The target was baculoviral IAP repeat-containing protein 5.

Target sequence: MPGGDGGDIGMGAPALPPAWQPFLKDHRVSTFKNWPFLEGCACTPERMAEAGFIHCPTENEPDLAQCFFCFKELEGWEPDDDPIEEHKKHSSGCAFLSVKKRFEELTLGEFLKLDRERAKNKIEALEQNEKVSSQIQGGKQRDFLFKEKTDV

Starting minibinder sequence: QIYDPSTLRFYKNLRIMRKMIRKGKSEEEIKKFFKENLSDFIEFLKRFKDKYIDDFIKEEIEEVKEELQ

The predicted pose of the binder on its target:
Amino acid sequence: MPGGDGGDIGMGAPALPPAWQPFLKDHRVSTFKNWPFLEGCACTPERMAEAGFIHCPTENEPDLAQCFFCFKELEGWEPDDDPIEEHKKHSSGCAFLSVKKRFEELTLGEFLKLDRERAKNKIEALEQNEKVSSQIQGGKQRDFLFKEKTDV
Amino acid sequence: QIYDPSTLRFYKNLRIMRKMIRKGKSEEEIKKFFKENLSDFIEFLKRFKDKYIDDFIKEEIEEVKEELQ
């Protein structure tokens, strides 16, 4: 197939395994469809992607964004929100926040250590969602998530 | 699941490579295995310089040695 497939150079993105595509910032930027906060805002698609977010809209949550690495989901974005600061606030233990290198500057070994932690985070996120679903009784989960009930 | 089939194949071959290290295979044998069985990630690996493959293999050898202690 000489030349026929070579015409797909416009993007430059190689055929990566789907599981690893979110490690690429350009991939994360591409997930933002109909995102309302563009030039002039702090939470532009570029800055959301830089902070690790992908756009995961639903009918009821059109601005739902999820960190590709720790799987924290955030919504209710406002134009002046700083995505990195929101990420730190809501998921301070996310190892992606500690990565100061551009992806292209990582060694293969460094990348694989990150992916191992990402996989662990995915398993933990799935377990937490299952736990929340089985405990949809109100109160208890909110008490855990909202320490304010103890501050009255 | 967490991984697509190609990524699962990559990790399977990585596990085999680590087993070769535990058995004391030479660095040259391990590099040959990597090139023959992990080469389908070539486009992704272009994000890392080729010398990182050698560094990666040396790092894996050291990690396996530490596990055996």
């Amino acid at each position: 197939m000489p030349g026929g497939d070579g015409g797909d150079i416009g993007m430059g993105a190689p055929a990566l395994p789907p599981a690893w595509q979110p490690f690429l910032k350009d991939h994360r930027v591409s997930t933002f469809k109909n995102w309302p906060f563009l030039e002039g805002c702090a939470c532009t698609p570029e800055r959301m992607a830089e902070a690790g977010f992908i756009h995961c809209p639903t009918e009821n949550e059109p601005d739902l964004a999820q960190c590709f690495f720790c799987f924290k989901e955030l919504e209710g974005w406002e134009p002046d929100d700083d995505p990195i600061e929101e990420h730190k606030k809501h998921s301070s233990g996310c190892a992606f926040l500690s990565v100061k290198k551009r992806f292209e500057e990582l060694t293969l070994g460094e990348f694989l250590k990150l992916d191992r932690e990402r996989a662990k985070n995915k398993i933990e996120a799935l377990e937490q969602n299952e736990k929340v679903s089985s405990q949809i009784q109100g109160g208890k989960q909110r008490d855990f998530l909202f320490k304010e009930k103890t501050d009255v | 699941q967490i991984y697509d089939p190609s990524t699962l194949r990559f990790y399977k071959n990585l596990r085999i490579m680590r087993k070769m290290i535990r058995k004391g295979k030479s660095e040259e044998e391990i590099k040959k295995f990597f090139k023959e069985n992990l080469s389908d990630f070539i486009e992704f690996l272009k994000r890392f310089k080729d010398k990182y493959i050698d560094d990666f293999i040396k790092e894996e050898i050291e990690e396996v040695k530490e596990e055996l202690q």

All structures and outcomes here were computed, and none was confirmed by experiment.

## Variant 1: L45F/Y52P

Given L45F/Y52P, binding was expected to improve over the starting design. In binder helix 3, L45 had contacted only target L108, whereas F45 also reached target W20. Binder loop residue Y52 had made no lasting contact, and P52 only grazed target L108. The aromatic ring at 45 plausibly bridged two hydrophobic side chains, and proline may have stiffened the loop, but their contributions were not separated. This variant became the template.

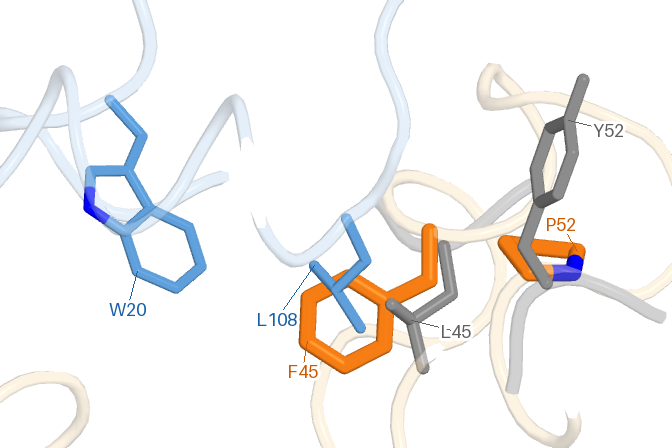
L45F/Y52P beside target W20 and L108, with the old binder overlaid on the new pose, old side chains gray, new ones orange and target residues blue. Here and below, any dashes link polar atoms that lie close in one sampled model; only those that persist from model to model count as bonds in the text.

## Variant 2: Y11W/E67W

Predicted affinity for Y11W/E67W fell far below the template's. Y11, in binder helix 1, had rested against target W20 and L112 and hydrogen-bonded to D115, while E67 in helix 4 had no stable contact. The variant could not be placed reliably, so its contacts were unknown. Tryptophan may have been too bulky at 11.

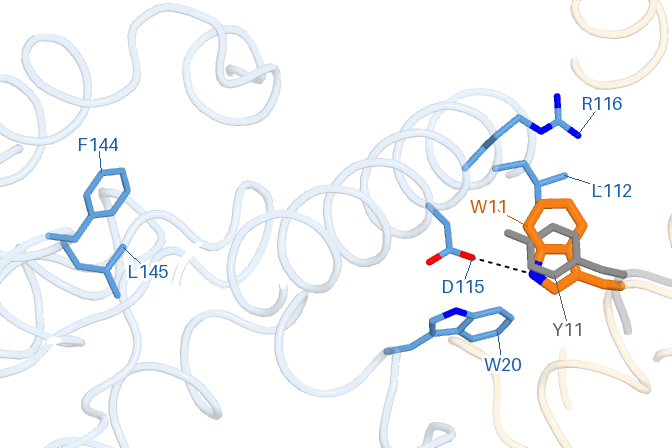
Y11W with target W20, L112 and D115.

## Variant 3: D4R/L8I

Modelled engagement of the target by D4R/L8I waned sharply. In the binder's N-terminal loop, R4 kept aspartate's contact with target P18, but I8 in helix 1 lost leucine's contact with target Q141. The binder shifted, and its I2 left target A119, I123 and Q141. Either the charge reversal or the β-branched residue in the helix could have displaced this end.

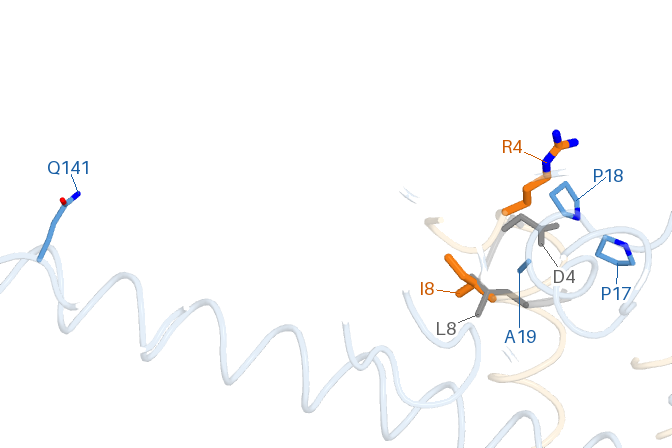
D4R/L8I with target P17, P18, A19 and Q141.

## Variant 4: F48L/I53P

Incorporating F48L/I53P was predicted to reduce affinity greatly. Binder loop residue F48 had sat among target F103, L106, T107, L108 and F111, while I53 in helix 4 had no regular partner. No trustworthy complex emerged. Proline, which restricts the backbone and lacks an amide hydrogen, may have distorted helix 4, though this pair alone could not show that.

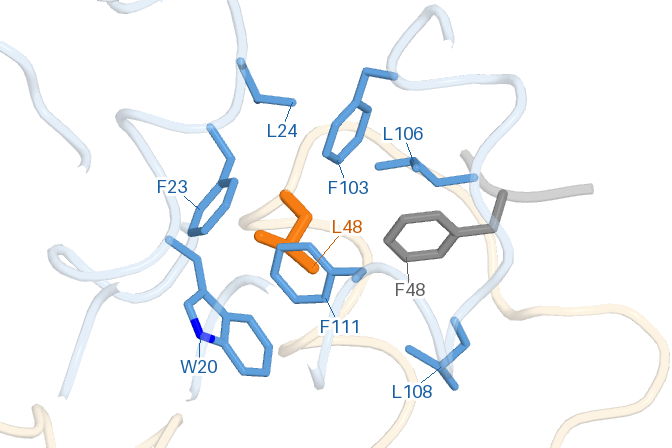
F48L overlaid on the earlier pose, near target F103, L106, L108 and F111.

## Variant 5: F48L

For predicted binding, F48L alone was beneficial. L48 gave up target T107 but kept F103, L106, L108 and F111, and neighboring binder K49 gained a backbone-to-backbone hydrogen bond with target E104. The smaller hydrophobic side chain probably let the loop settle closer. The result also implicated I53P in the previous loss. F48L joined the template.

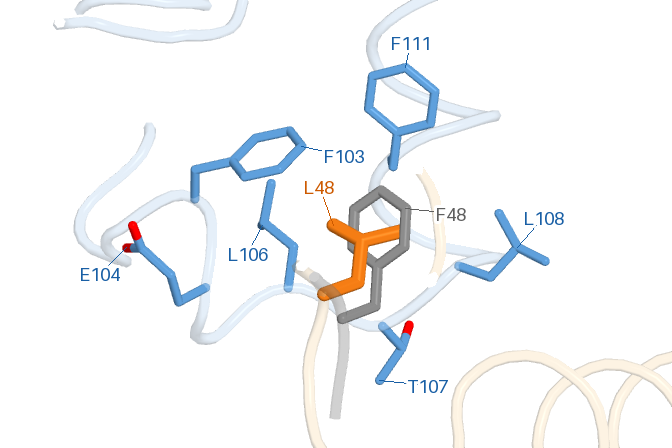
F48L with target F103, E104, L106, T107, L108 and F111.

## Variant 6: N13M

Engineered into the template, N13M loosened computed binding. Neither asparagine nor methionine at this position in binder helix 1 touched the target consistently, so the contacts did not explain the decline.

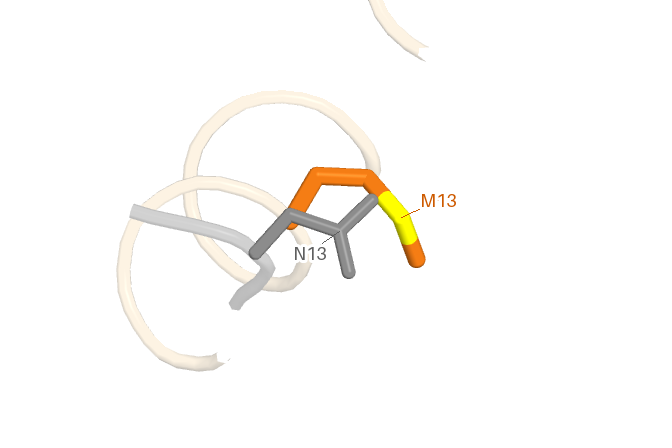
N13M, with no target residue near enough to draw.

## Variant 7: F44W

Given F44W, weaker binding was expected. F44, in binder helix 3, had nestled among target L16, W20, L24, F103 and F111. Tryptophan lost W20 and F111, and binder L48 also lost target F111. The larger indole apparently fitted this hydrophobic site less well and disturbed its neighbor.

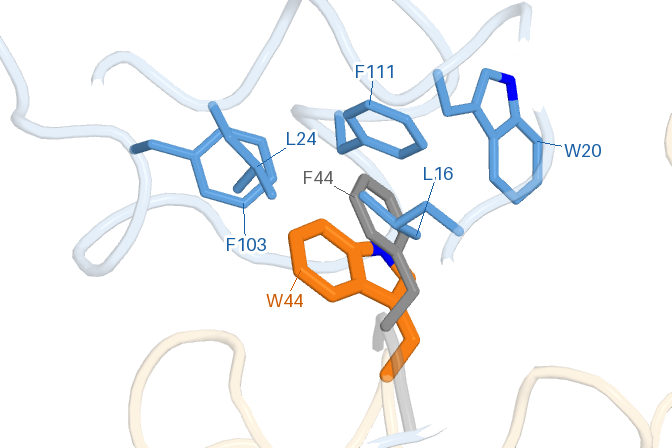
F44W with target L16, W20, L24, F103 and F111.

## Variant 8: R15V

With R15V, predicted affinity stayed about level with the template's. R15, in binder helix 1, had only brushed target F144 and K147, and valine made no persistent contact. Binder Y3 lost target A19 and D115, including its hydrogen bond, while binder D4 and S6 gained target P17 and binder F45 gained target F111. These shifts may have offset each other. The substitution was not kept.

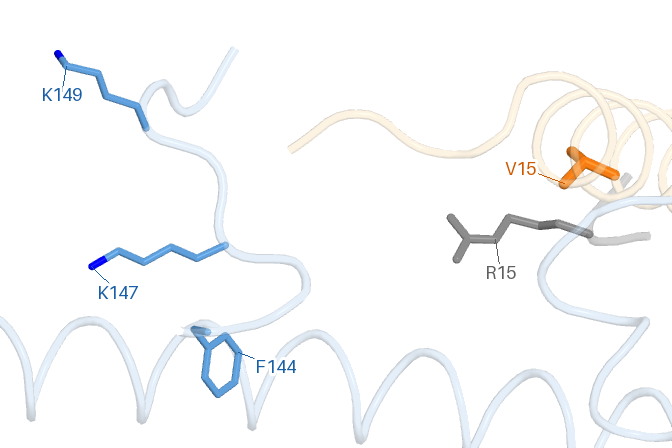
R15V with target F144, K147 and K149.

## Variant 9: Y3F/K49D

Engagement by Y3F/K49D dropped steeply in the prediction. Binder Y3 had contacted target A19, D115, A119 and L145, hydrogen-bonding to D115; phenylalanine, lacking the hydroxyl, kept only A119 and L145. Binder K49 had formed backbone hydrogen bonds with target E104 and L106 and lain against E105 and T107, all of which D49 lost. Repulsion from the two glutamates was a plausible cause, but either loop substitution could have driven the outcome.

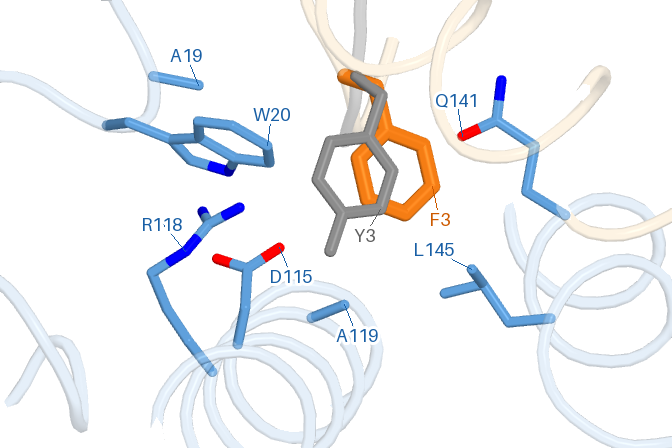
Y3F with target A19, D115, A119 and L145.

## Variant 10: R47K/F56L

Incorporating R47K/F56L cut modelled affinity heavily. In binder helix 3, R47 had leaned on target L24, whereas lysine only skimmed M11, L16 and L24. In helix 4, F56 had covered target L108, G109 and L112, whereas leucine scarcely reached L108. Binder L48 also lost target L106 and L108. Thinner hydrophobic coverage probably mattered, although F56L was not tested alone.

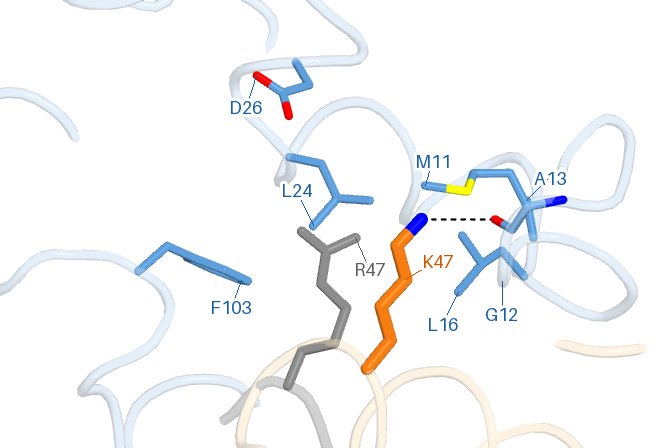
R47K with target M11, L16, L24 and F103.

## Variant 11: Y11F/F34L

As far as predicted binding went, Y11F/F34L was strongly detrimental. Binder F11 kept target W20 but lost L112 and the hydrogen bond to D115. In binder helix 2, L34 lost phenylalanine's marginal contact with target L108. The missing hydroxyl offered one explanation, and altered packing within the binder at 34 another.

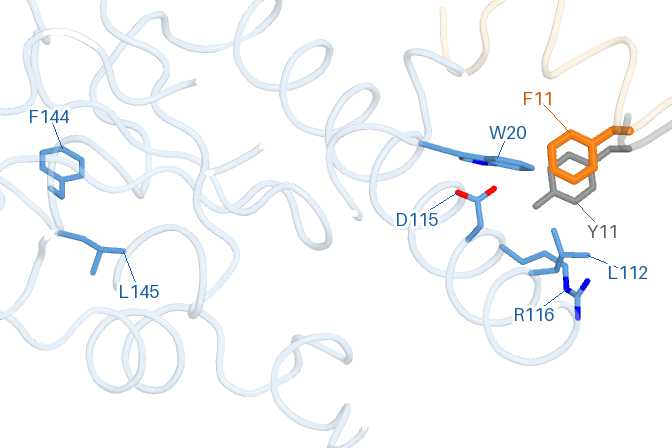
Y11F with target W20, L112 and D115.

## Variant 12: Y11L

Introduced into the template, Y11L weakened computed binding. Leucine could not hydrogen-bond to target D115 and only grazed W20 and L112. Binder F10 also lost target L112, and binder F44 lost target W20 and L24. Together with the tryptophan and phenylalanine variants, this suggested that the site suited tyrosine's combination of ring size and hydroxyl.

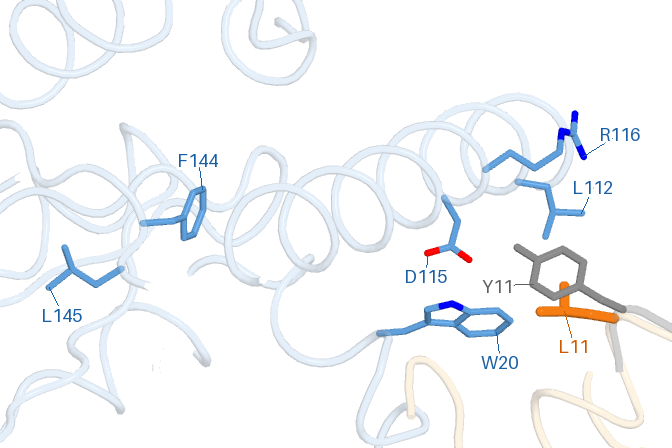
Y11L with target W20, L112 and D115.

## Variant 13: K51E/D55E

Given K51E/D55E, tighter binding was expected. Binder loop residue K51 had no stable partner, but E51 lay against target T107. Position 55 in helix 4 had none before or after. Binder D4 gained a hydrogen bond to the backbone of target A19, binder T7 also reached A19, and binder F44 traded target L16 for P17. The new contacts may have helped, as may glutamate's greater helix propensity than aspartate's. Both substitutions entered the template.

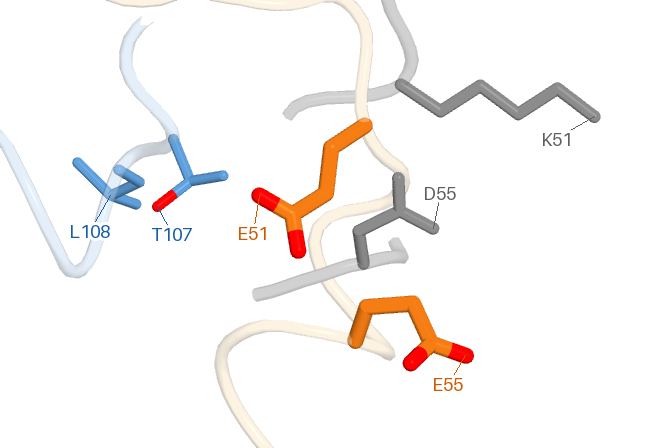
K51E/D55E with target T107 and L108.

## Variant 14: L14R/R47M

L14R/R47M roughly retained the template's predicted affinity. In binder helix 1, R14 lightly touched target L112, where leucine had made no lasting contact. Binder M47 preserved arginine's contacts with target L24 and F103 and added I9, suggesting that nonpolar reach mattered more here than charge. The pair was not carried forward.

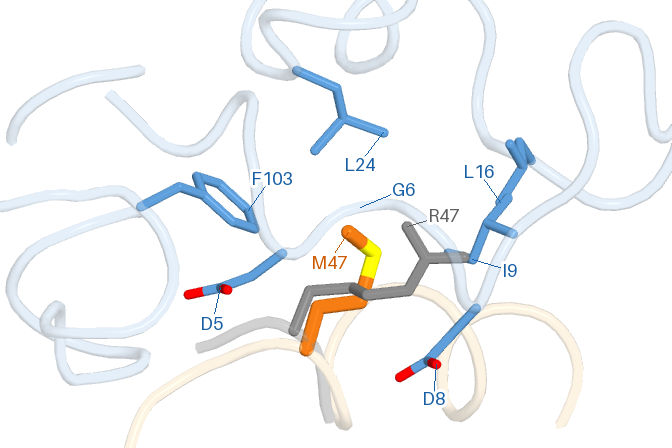
R47M with target I9, L24 and F103.

## Variant 15: Y3L/R47K

Computed engagement by Y3L/R47K weakened greatly. Binder L3 lost all of tyrosine's contacts with target A19, D115 and A119, including the hydrogen bond. Binder K47 kept target L24 but exchanged F103 for L16. Losing the tyrosine seemed a likely cause, yet both variants containing R47K fared badly, so lysine may have shared responsibility.

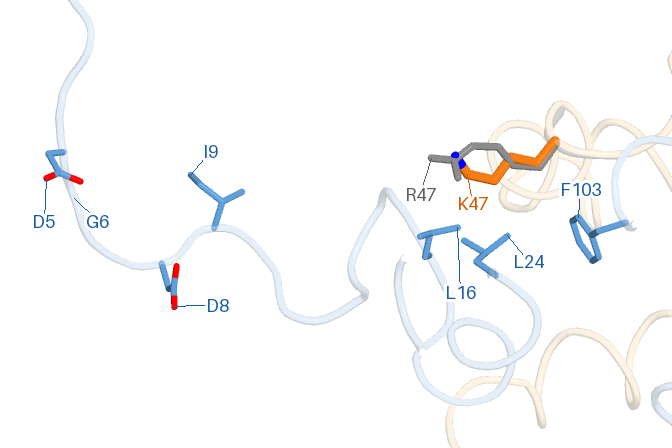
R47K with target L16, L24 and F103.

## Variant 16: K23E/P52F

Incorporating K23E/P52F was predicted to lower affinity by a wide margin. Neither binder position, 23 in helix 1 or 52 in the loop, held a consistent target contact before or after. Binder F44 nevertheless lost target W20 and L24 while regaining L16, and binder T7 lost target A19. An indirect effect of loop shape or charge was possible, but the cause remained unresolved.

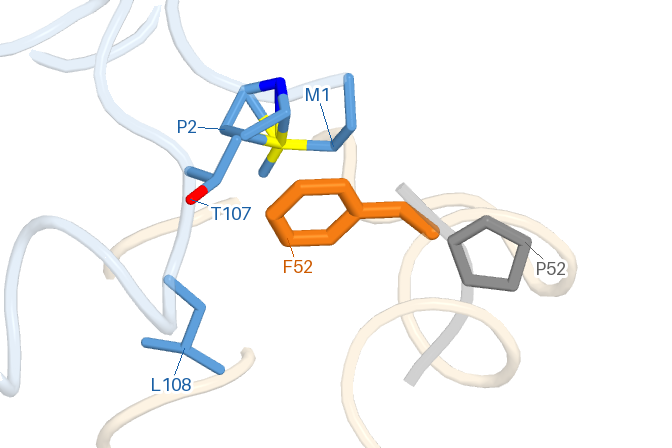
P52F with target M1, P2, T107 and L108.

## The resulting design and the target's preferences

The best design was variant 13, carrying L45F/F48L/K51E/Y52P/D55E. Its predicted binding was far better than the starting design's, and its interface was modelled with confidence.

Final sequence: QIYDPSTLRFYKNLRIMRKMIRKGKSEEEIKKFFKENLSDFIEFFKRLKDEPIDEFIKEEIEEVKEELQ

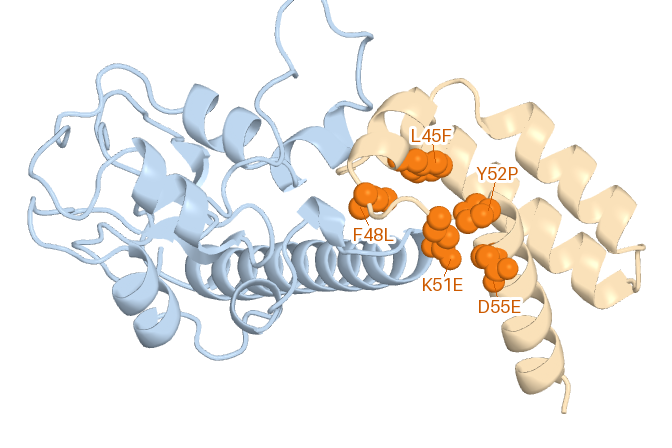
The whole final complex, with the target pale blue, the binder pale orange and side chains that differ from the start as orange spheres.

The predictions favored closely fitted hydrophobic side chains over target W20, L24, F103, L108, F111 and L112. Phenylalanines at binder positions 10, 41, 44, 45 and 56 supplied much of that cover. More bulk was not always useful: leucine outperformed phenylalanine at 48, and phenylalanine outperformed tryptophan at 44. Position 47 appeared to accept arginine or methionine, both of which reached target L24 and F103.

Around that patch, the predictions favored tyrosines at binder positions 3 and 11, both hydrogen-bonded to target D115, with the firmer evidence at 11. Binder D4 bonded to the backbone of target A19, and the backbone of binder K49 paired with target E104 and L106. Binder F45, E51, P52 and E55 were favored too, though each arrived as half of a pair.

The clearest substitutions to avoid were Y11L, F44W and N13M, each predicted to weaken binding on its own. Paired variants also argued, less directly, against replacing either interface tyrosine, reversing the charge at 4 or 49, placing lysine at 47, shrinking F56, removing P52 or putting proline at 53.